# Design review: a nanobody against the immunity protein Imm1

The target is the immunity protein Imm1 from Allokutzneria; the sequence shown may be one domain of it.

Target sequence: MTTSVLEQLLKRRLADDGVHVEDHPEPGAPLRAQLVFGARVETDLGAIYYTDAGGAWFSRGTAARADGDELYLAELDFPLDSEIPVPQLRKALLEYEQTRQRPTGVDWQPAE

The binder is a nanobody, numbered here sequentially along its chain.

Starting nanobody, the first template: EVQLVESGGGLVQAGGSLRLSCVASGISIRYYIIAWYRQPPGNERDWVATIAVASTNYADSVKGRFTVSRDNAKNTLYLQMNSLEPEDTATYYCWDFARQIWGQGTLVTVSS

A model of the two together, with the target as the first chain:
Amino acid sequence: MTTSVLEQLLKRRLADDGVHVEDHPEPGAPLRAQLVFGARVETDLGAIYYTDAGGAWFSRGTAARADGDELYLAELDFPLDSEIPVPQLRKALLEYEQTRQRPTGVDWQPAE
Amino acid sequence: EVQLVESGGGLVQAGGSLRLSCVASGISIRYYIIAWYRQPPGNERDWVATIAVASTNYADSVKGRFTVSRDNAKNTLYLQMNSLEPEDTATYYCWDFARQIWGQGTLVTVSS
């Protein structure tokens, strides 16, 4: 498999269904990390959530957070200021597949 | 100030059911990996079940009998335990993976 599975899923832009990636150190072991992402066809923007033993985070984009509003992707409420361009999201997914650590090419904000 | 508090343990006959609760205070569990562990008398803590955003995982010994769920409005994690066996006797703990916080535990005793 020469093409990233996460990159292929992102190209399909499954905003409402989203993508959940679970990292297990071995079969039957407790989850070590989770990555959740989606993108919106209309805007060519997406968002990413990551968690591991160090914390939980959302991507940080440029939009100001509106009070009471939400961005619903992959069955998760993302902060309204979490959207980033799809090319940036794609690079983060490729980095994750190689490192299995929180991608460094994303500006992150802590989850509440 | 930050804590997880388990409840719902007690004495039950084999074949019976119990529902455990884990109430979080001072933190939100909504976006975090939270797990149930158990410690049988005289043994180490064993993983039981994990809940993450939109997913659940179970140890083989409890699959089909135990169900983990989360009520975000009550900031509470649940463990529904059915078809209990004497081997399920243990102190049950909830654990916030990212924050490394354990609850104080609730004792479940299953009599034959």

Every structure, contact and binding effect described below was computed by models, and none of it has been measured in an experiment.

## A98K

The first variant carried A to K at position 98, in CDR3, and was predicted to diminish binding severely. In the template, A98 packed against the target's G55. With lysine there, the model no longer settled on a believable binding arrangement, so there are no new contacts to read. A likely reason is that a long, charged side chain suits this spot poorly, where a very small one had sat against a glycine. The template stayed as it was.

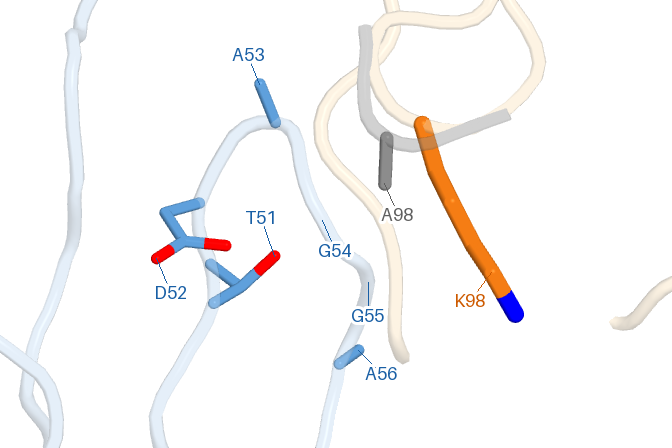
A98K with the old side chain in gray, the new one in orange and target residues T51, D52, A53, G54, G55 and A56 in blue. Throughout, dashed lines are the polar contacts of just the one model drawn; the text goes by what most predictions agree on, which may be fewer bonds.

## R30D

The next variant changed R to D at position 30, in CDR1. Predicted binding fell sharply. R30 had formed a salt bridge with the target's D77, pairing a positive charge with a negative one. Aspartate reverses the binder's charge, and the model lost confidence in the complex. Repulsion between two acidic residues probably contributed. R30 was kept.

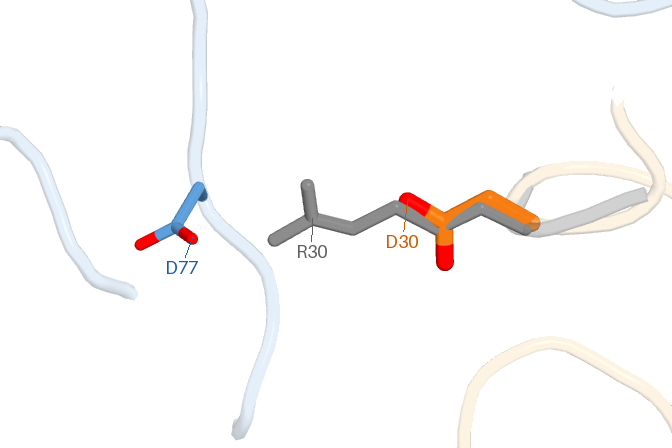
R30D, shown beside target residue D77.

## A52L

At position 52, in CDR2, the mutation was A to L, and the model expected a large loss of binding. A52 had only grazed the target's L31 and Q34. Such a light contact might suggest room for a larger side chain, yet the leucine variant gave no dependable complex. The added bulk may not have fitted between the two surfaces. Alanine remained in the template.

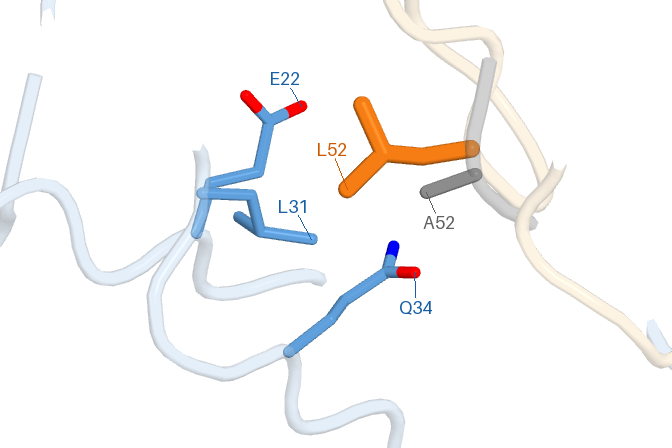
A52L, with target residues E22, L31 and Q34 drawn.

## T50N

This variant replaced T with N at position 50, also in CDR2, and its predicted binding was essentially unchanged. T50 had sat at the edge of the target's P30 and L31, touching them only lightly. In the model, the asparagine side chain gained a hydrogen bond to the backbone of L31. A new polar contact therefore appeared without a predicted benefit, and the contacts do not show what offset it. The template kept T50.

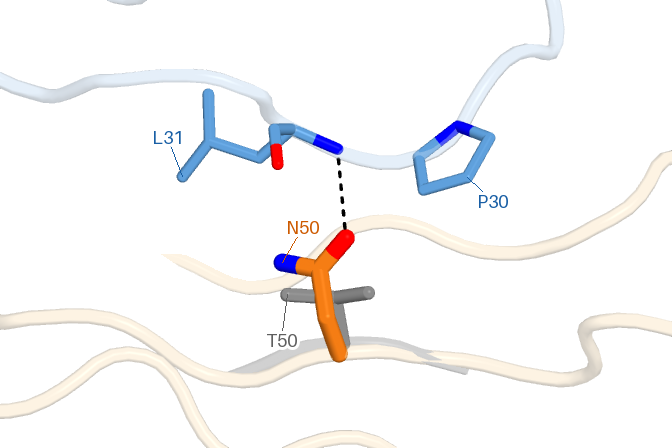
T50N, with target residues P30 and L31 drawn.

## Y31H

Y to H at position 31, in CDR1, was predicted to diminish binding plainly. Y31 packed on the target's F58, L76 and A111, its side chain hydrogen-bonded to the backbone of D77, and its own backbone bonded to Y49. Histidine kept the backbone bond and the packing, and even added packing on Y49, but the bond to D77 disappeared. Histidine is also a smaller, more polar ring, which may serve this largely nonpolar pocket less well. Y31 stayed.

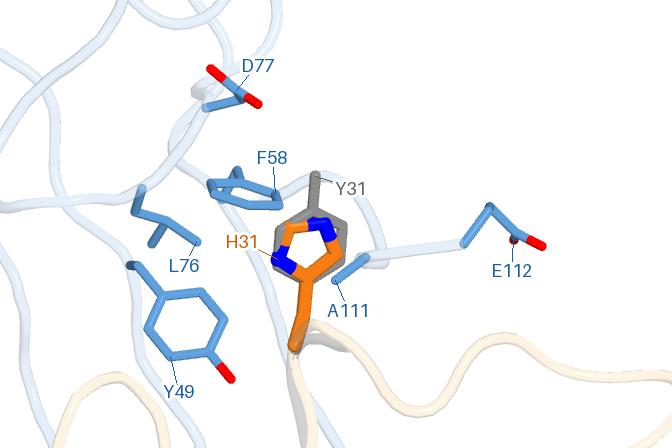
Y31H, with target residues Y49, F58, L76, D77, A111 and E112 drawn.

## Y32L

The neighboring CDR1 residue was changed next, Y to L at position 32, and the predicted loss was large. Y32 packed on the target's G55, A56 and A111, while its side chain hydrogen-bonded to the backbone of A111. Leucine is nonpolar but has neither an aromatic ring nor a hydroxyl, so it cannot make that bond. The model found no reliable arrangement for the variant, and the template retained Y32.

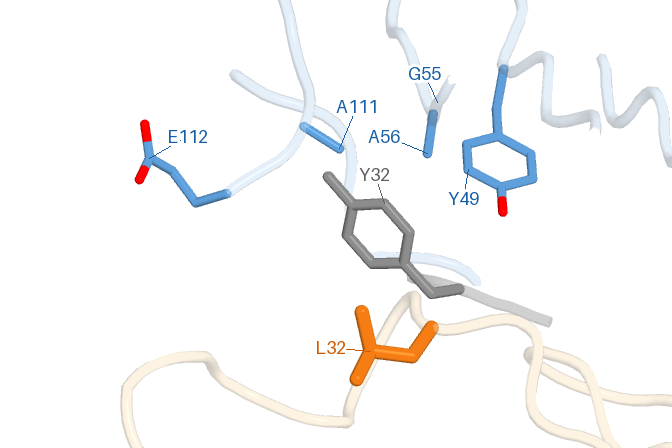
Y32L laid onto the earlier design's pose, with target residues Y49, G55, A56, A111 and E112 drawn.

## Y31S

Position 31 was revisited with Y to S, which was predicted to diminish binding heavily. The template's tyrosine was in contact with F58, L76 and A111 of the target. Serine is small and polar, with no ring to cover those residues, and the modelled complex became unreliable. Loss of that nonpolar surface is a reasonable explanation. Tyrosine was carried forward.

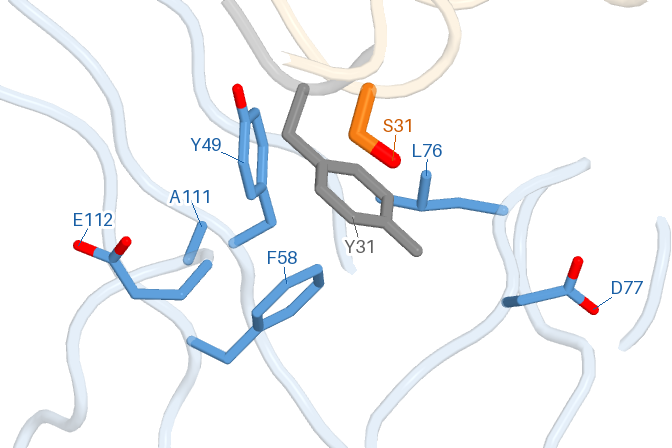
Y31S, with target residues Y49, F58, L76, D77, A111 and E112 drawn.

## Y31P

A further variant at the same position, Y to P, also brought a severe predicted loss. Proline removes the aromatic ring, and it has no backbone NH, so it also restricts what the loop itself can do. Either change could matter here. With no trustworthy complex to inspect, their shares cannot be separated. The template still carried Y31.

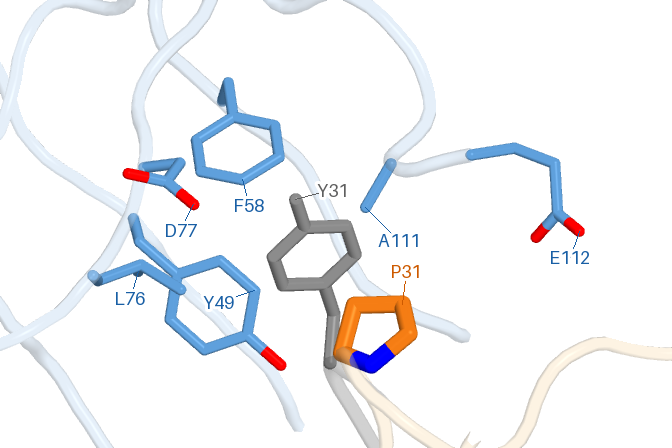
Y31P, with target residues Y49, F58, L76, D77, A111 and E112 drawn.

## Y32H

Y to H at position 32 was predicted to diminish binding by a wide margin. Histidine keeps an aromatic ring, unlike the leucine tried earlier, but it is smaller than tyrosine and lacks the hydroxyl. The model again failed to place the binder convincingly. Together, the two variants suggest that neither a greasy side chain nor a ring alone replaces tyrosine beside the target's G55, A56 and A111. Y32 was retained.

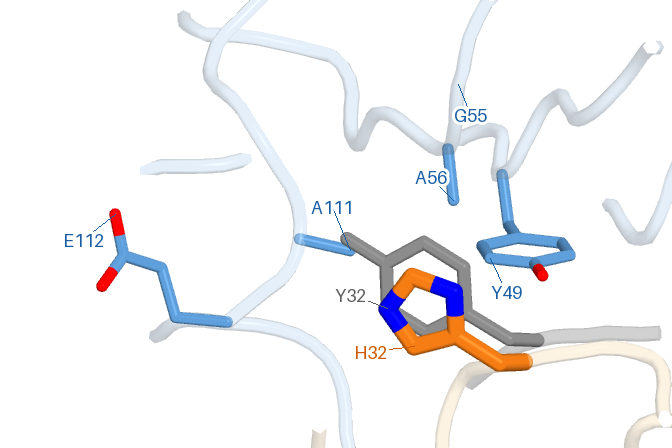
Y32H, with target residues Y49, G55, A56, A111 and E112 drawn.

## R99S

In CDR3, R to S at position 99 gave a plain drop in predicted binding. R99 lay near the target's E112 with only a marginal contact. Serine is shorter and uncharged, and it made no lasting contact with the target. Losing a positive charge near an acidic residue may explain the drop, although the template showed no salt bridge there. R99 remained.

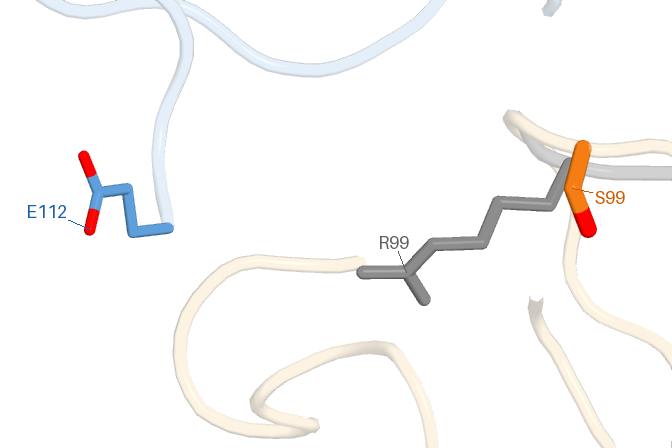
R99S, shown beside target residue E112.

## S28R

The following variant placed a positive charge near the same target residue: S to R at position 28, in CDR1. It was predicted to diminish binding to a plain degree. S28 had scarcely reached E112, and the arginine did no better in the model. Opposite charge alone was evidently not enough to create a useful contact, and the contacts do not explain why the result was worse rather than neutral. Serine was kept.

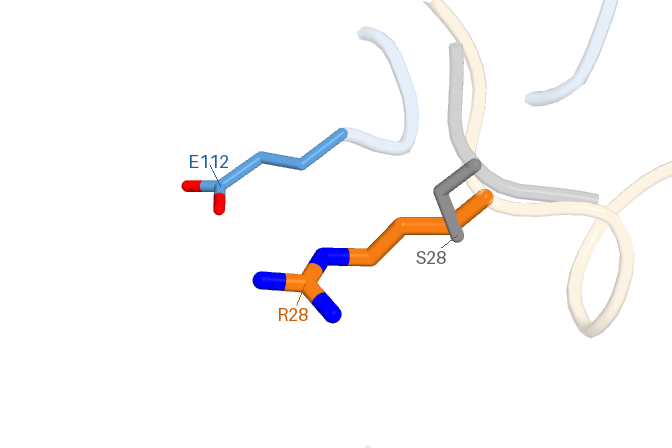
S28R, shown beside target residue E112.

## N57W

N to W at position 57, in CDR2, was predicted to cause a large loss. N57 had packed on the target's H24. Tryptophan reached further, touching E22, H24 and L31, but the binder's framework residue W47 lost its packing on A29 and P30. The likely lesson is that the large new ring gained contacts locally at the expense of an existing nonpolar contact nearby. The template kept N57.

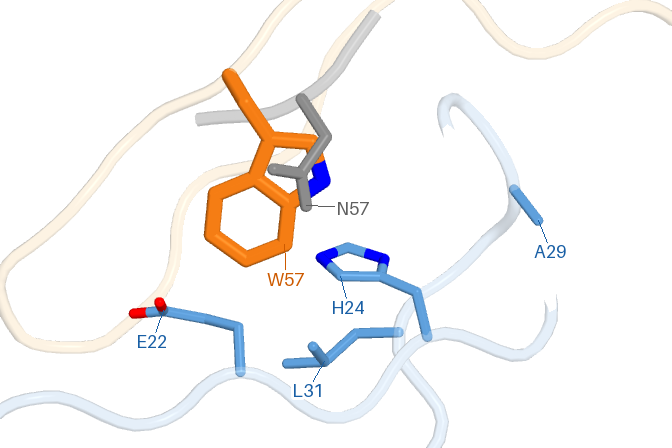
N57W, with target residues E22, H24, A29 and L31 drawn.

## A98I

Position 98 was tested again, this time with A to I, and predicted binding dropped steeply. Isoleucine is uncharged, so the charge of the earlier lysine cannot be the whole explanation for the trouble at this site. What the two replacements share is greater size than alanine, which points to limited room near the target's G55. The model offered no firm complex to confirm this. Alanine stayed.

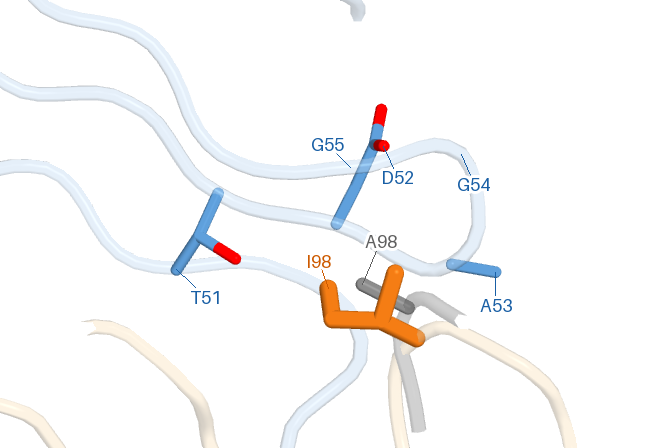
A98I, with target residues T51, D52, A53, G54 and G55 drawn.

## R30Q

R to Q at position 30 was predicted to diminish binding, though less severely than aspartate had. The salt bridge to the target's D77 was gone, and glutamine made only a fleeting contact with L76. Elsewhere, V53 gained packing on V36 and A54 gained packing on E75, but these additions did not rescue the prediction. Glutamine is polar but neutral, so the result fits a role for positive charge opposite D77. R30 was carried forward.

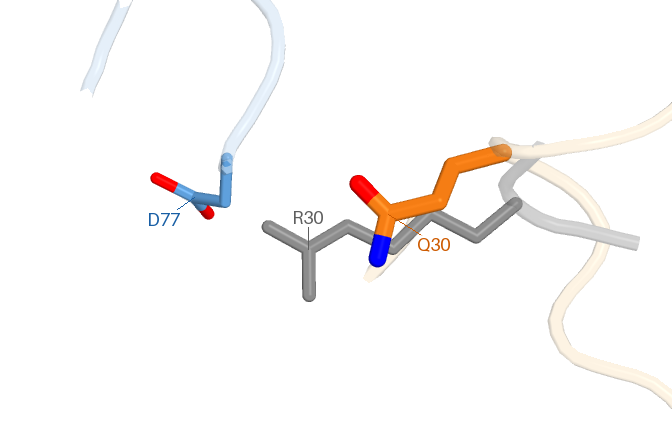
R30Q, shown beside target residue D77.

## S28T

The variant with S to T at position 28 was predicted to bind less well than the template, by a plain margin. Threonine is slightly larger than serine, and in the model it packed on the target's E112, which serine had hardly met. More contact did not mean better predicted binding. The contacts offer no clear reason, and S28 remained in place.

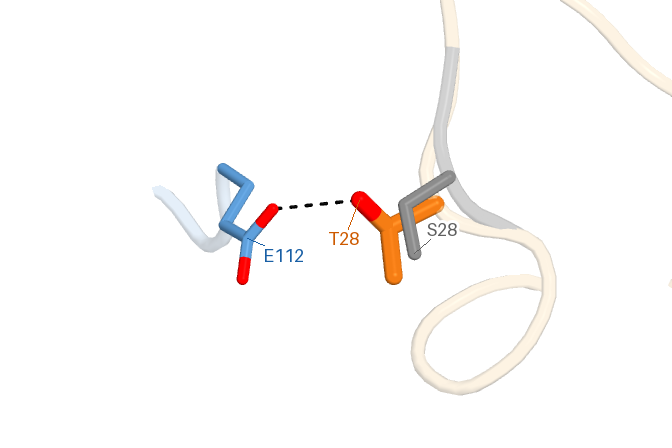
S28T, shown beside target residue E112.

## Y31W

Y to W at position 31 was predicted to boost binding, a plain improvement over the template. Tryptophan kept the backbone hydrogen bond to the target's Y49 and the packing on F58, L76 and A111, and added packing on Y49. It gave up the side-chain bond to the backbone of D77. Histidine had shown the same pattern of contacts with a worse result, so the contact list alone does not separate them. Tryptophan's larger, more nonpolar ring system probably does. W31 entered the template.

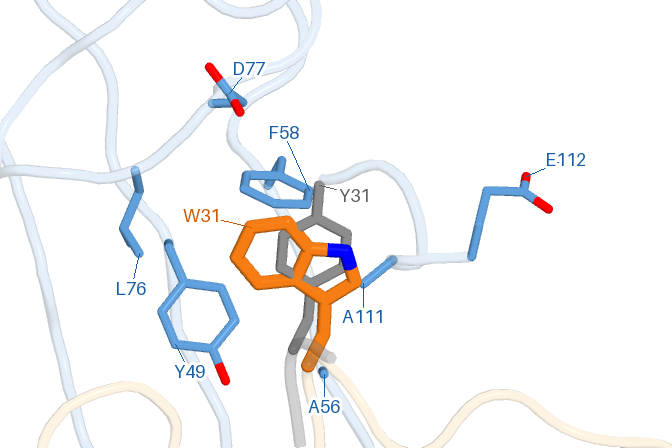
Y31W, with target residues Y49, A56, F58, L76, D77, A111 and E112 drawn.

## F97E

With W31 in place, F to E at position 97, in CDR3, was predicted to boost binding plainly again. F97 had packed on the target's R32, D52 and A53, whereas E97 kept only A53. The backbone of A54 gained a hydrogen bond to Q34, and N57 lost its packing on H24. A negative charge near R32 could be favorable, but no salt bridge appeared and D52 is also close, so the cause remains uncertain. E97 joined W31 in the template.

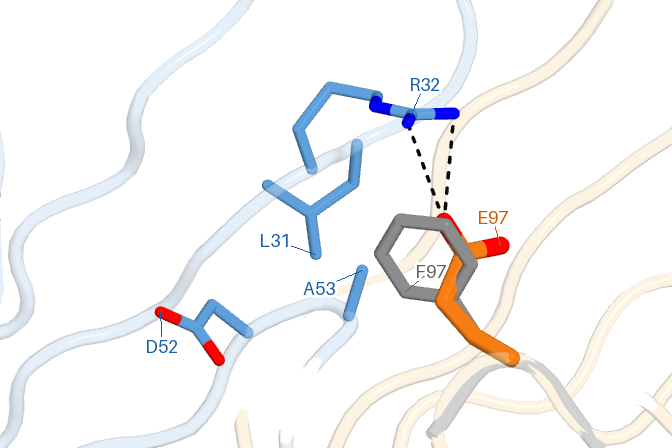
F97E, with target residues L31, R32, D52 and A53 drawn.

## W31Y

This variant returned position 31 from W to Y while keeping E97, and it was predicted to diminish binding plainly. Tyrosine lost the packing on the target's Y49, and the backbone bond from A54 to Q34 vanished, while N57 regained its packing on H24. The side-chain bond to D77 did not reappear. The result supports the larger aromatic residue at this position, now with glutamate at 97 as well. W31 stayed.

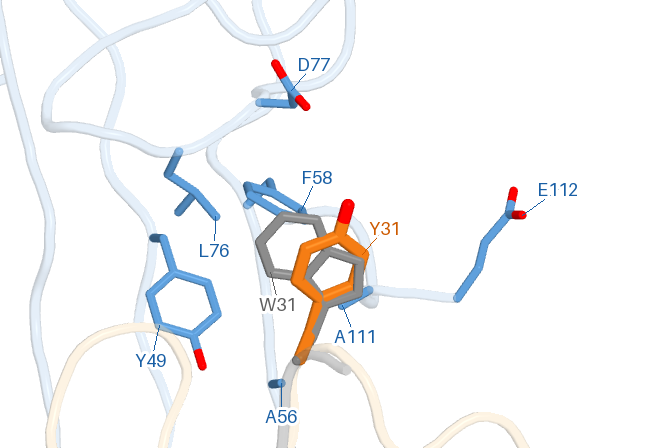
W31Y, with target residues Y49, A56, F58, L76, D77, A111 and E112 drawn.

## Y58R

At position 58, in CDR2, Y to R left predicted binding about the same. Neither the tyrosine nor the arginine made a lasting contact with the target, so a near-neutral result is unsurprising. The template was not changed.

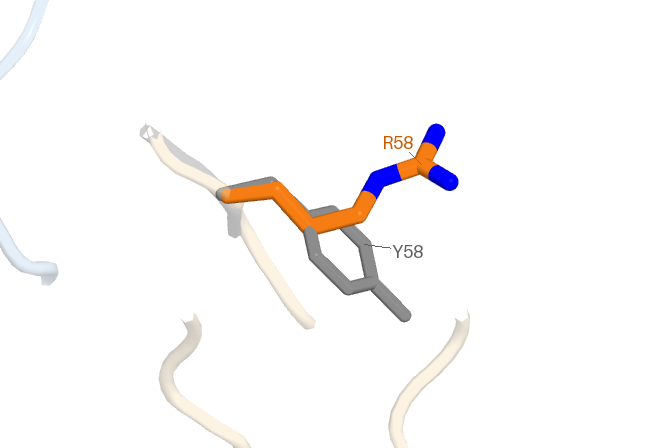
Y58R, where no target residue lies close enough to be drawn.

## The final design

The best design overall was the template carrying Y31W and F97E together. Its predicted binding was far better than that of the starting nanobody, and the model was confident in its interface.

Final nanobody sequence: EVQLVESGGGLVQAGGSLRLSCVASGISIRWYIIAWYRQPPGNERDWVATIAVASTNYADSVKGRFTVSRDNAKNTLYLQMNSLEPEDTATYYCWDEARQIWGQGTLVTVSS

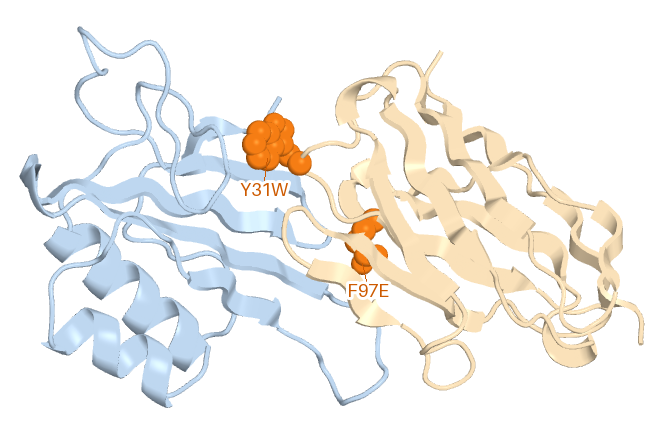
The whole final complex, with the target in pale blue, the binder in pale orange and the side chains that differ from the start as orange spheres.

## What this target wants from a binder

The predictions favor a large, nonpolar aromatic side chain at position 31, facing the target's Y49, F58, L76 and A111. Tryptophan was preferred to tyrosine with either residue at position 97, while histidine, serine and proline all fared worse than tyrosine. Next to it, position 32 favors tyrosine, which can both pack on G55 and A56 and hydrogen-bond to the backbone of A111. Neither leucine nor histidine was an adequate substitute.

Position 30 favors a positive charge opposite D77: neutral glutamine was worse, and acidic aspartate much worse. Positions 52 and 98 favor alanine, and larger side chains are best avoided at both, though only leucine was tried at 52. Asparagine is the safer choice at position 57, since tryptophan there came with lost packing by W47. W47 itself, along with I33 and V53, contributes nonpolar contacts in the final model, but none of the three was varied.

Glutamate at position 97 was favored over phenylalanine, though it was tested only with W31 present and its benefit is not fully explained. Around E112, the predictions favor keeping R99 and S28; adding charge or size at position 28 did not help. Positions 50 and 58 appear tolerant of the single changes tried. More broadly, a new contact was not a reliable sign of stronger predicted binding, so a mutation here is best judged by what it does to the whole interface.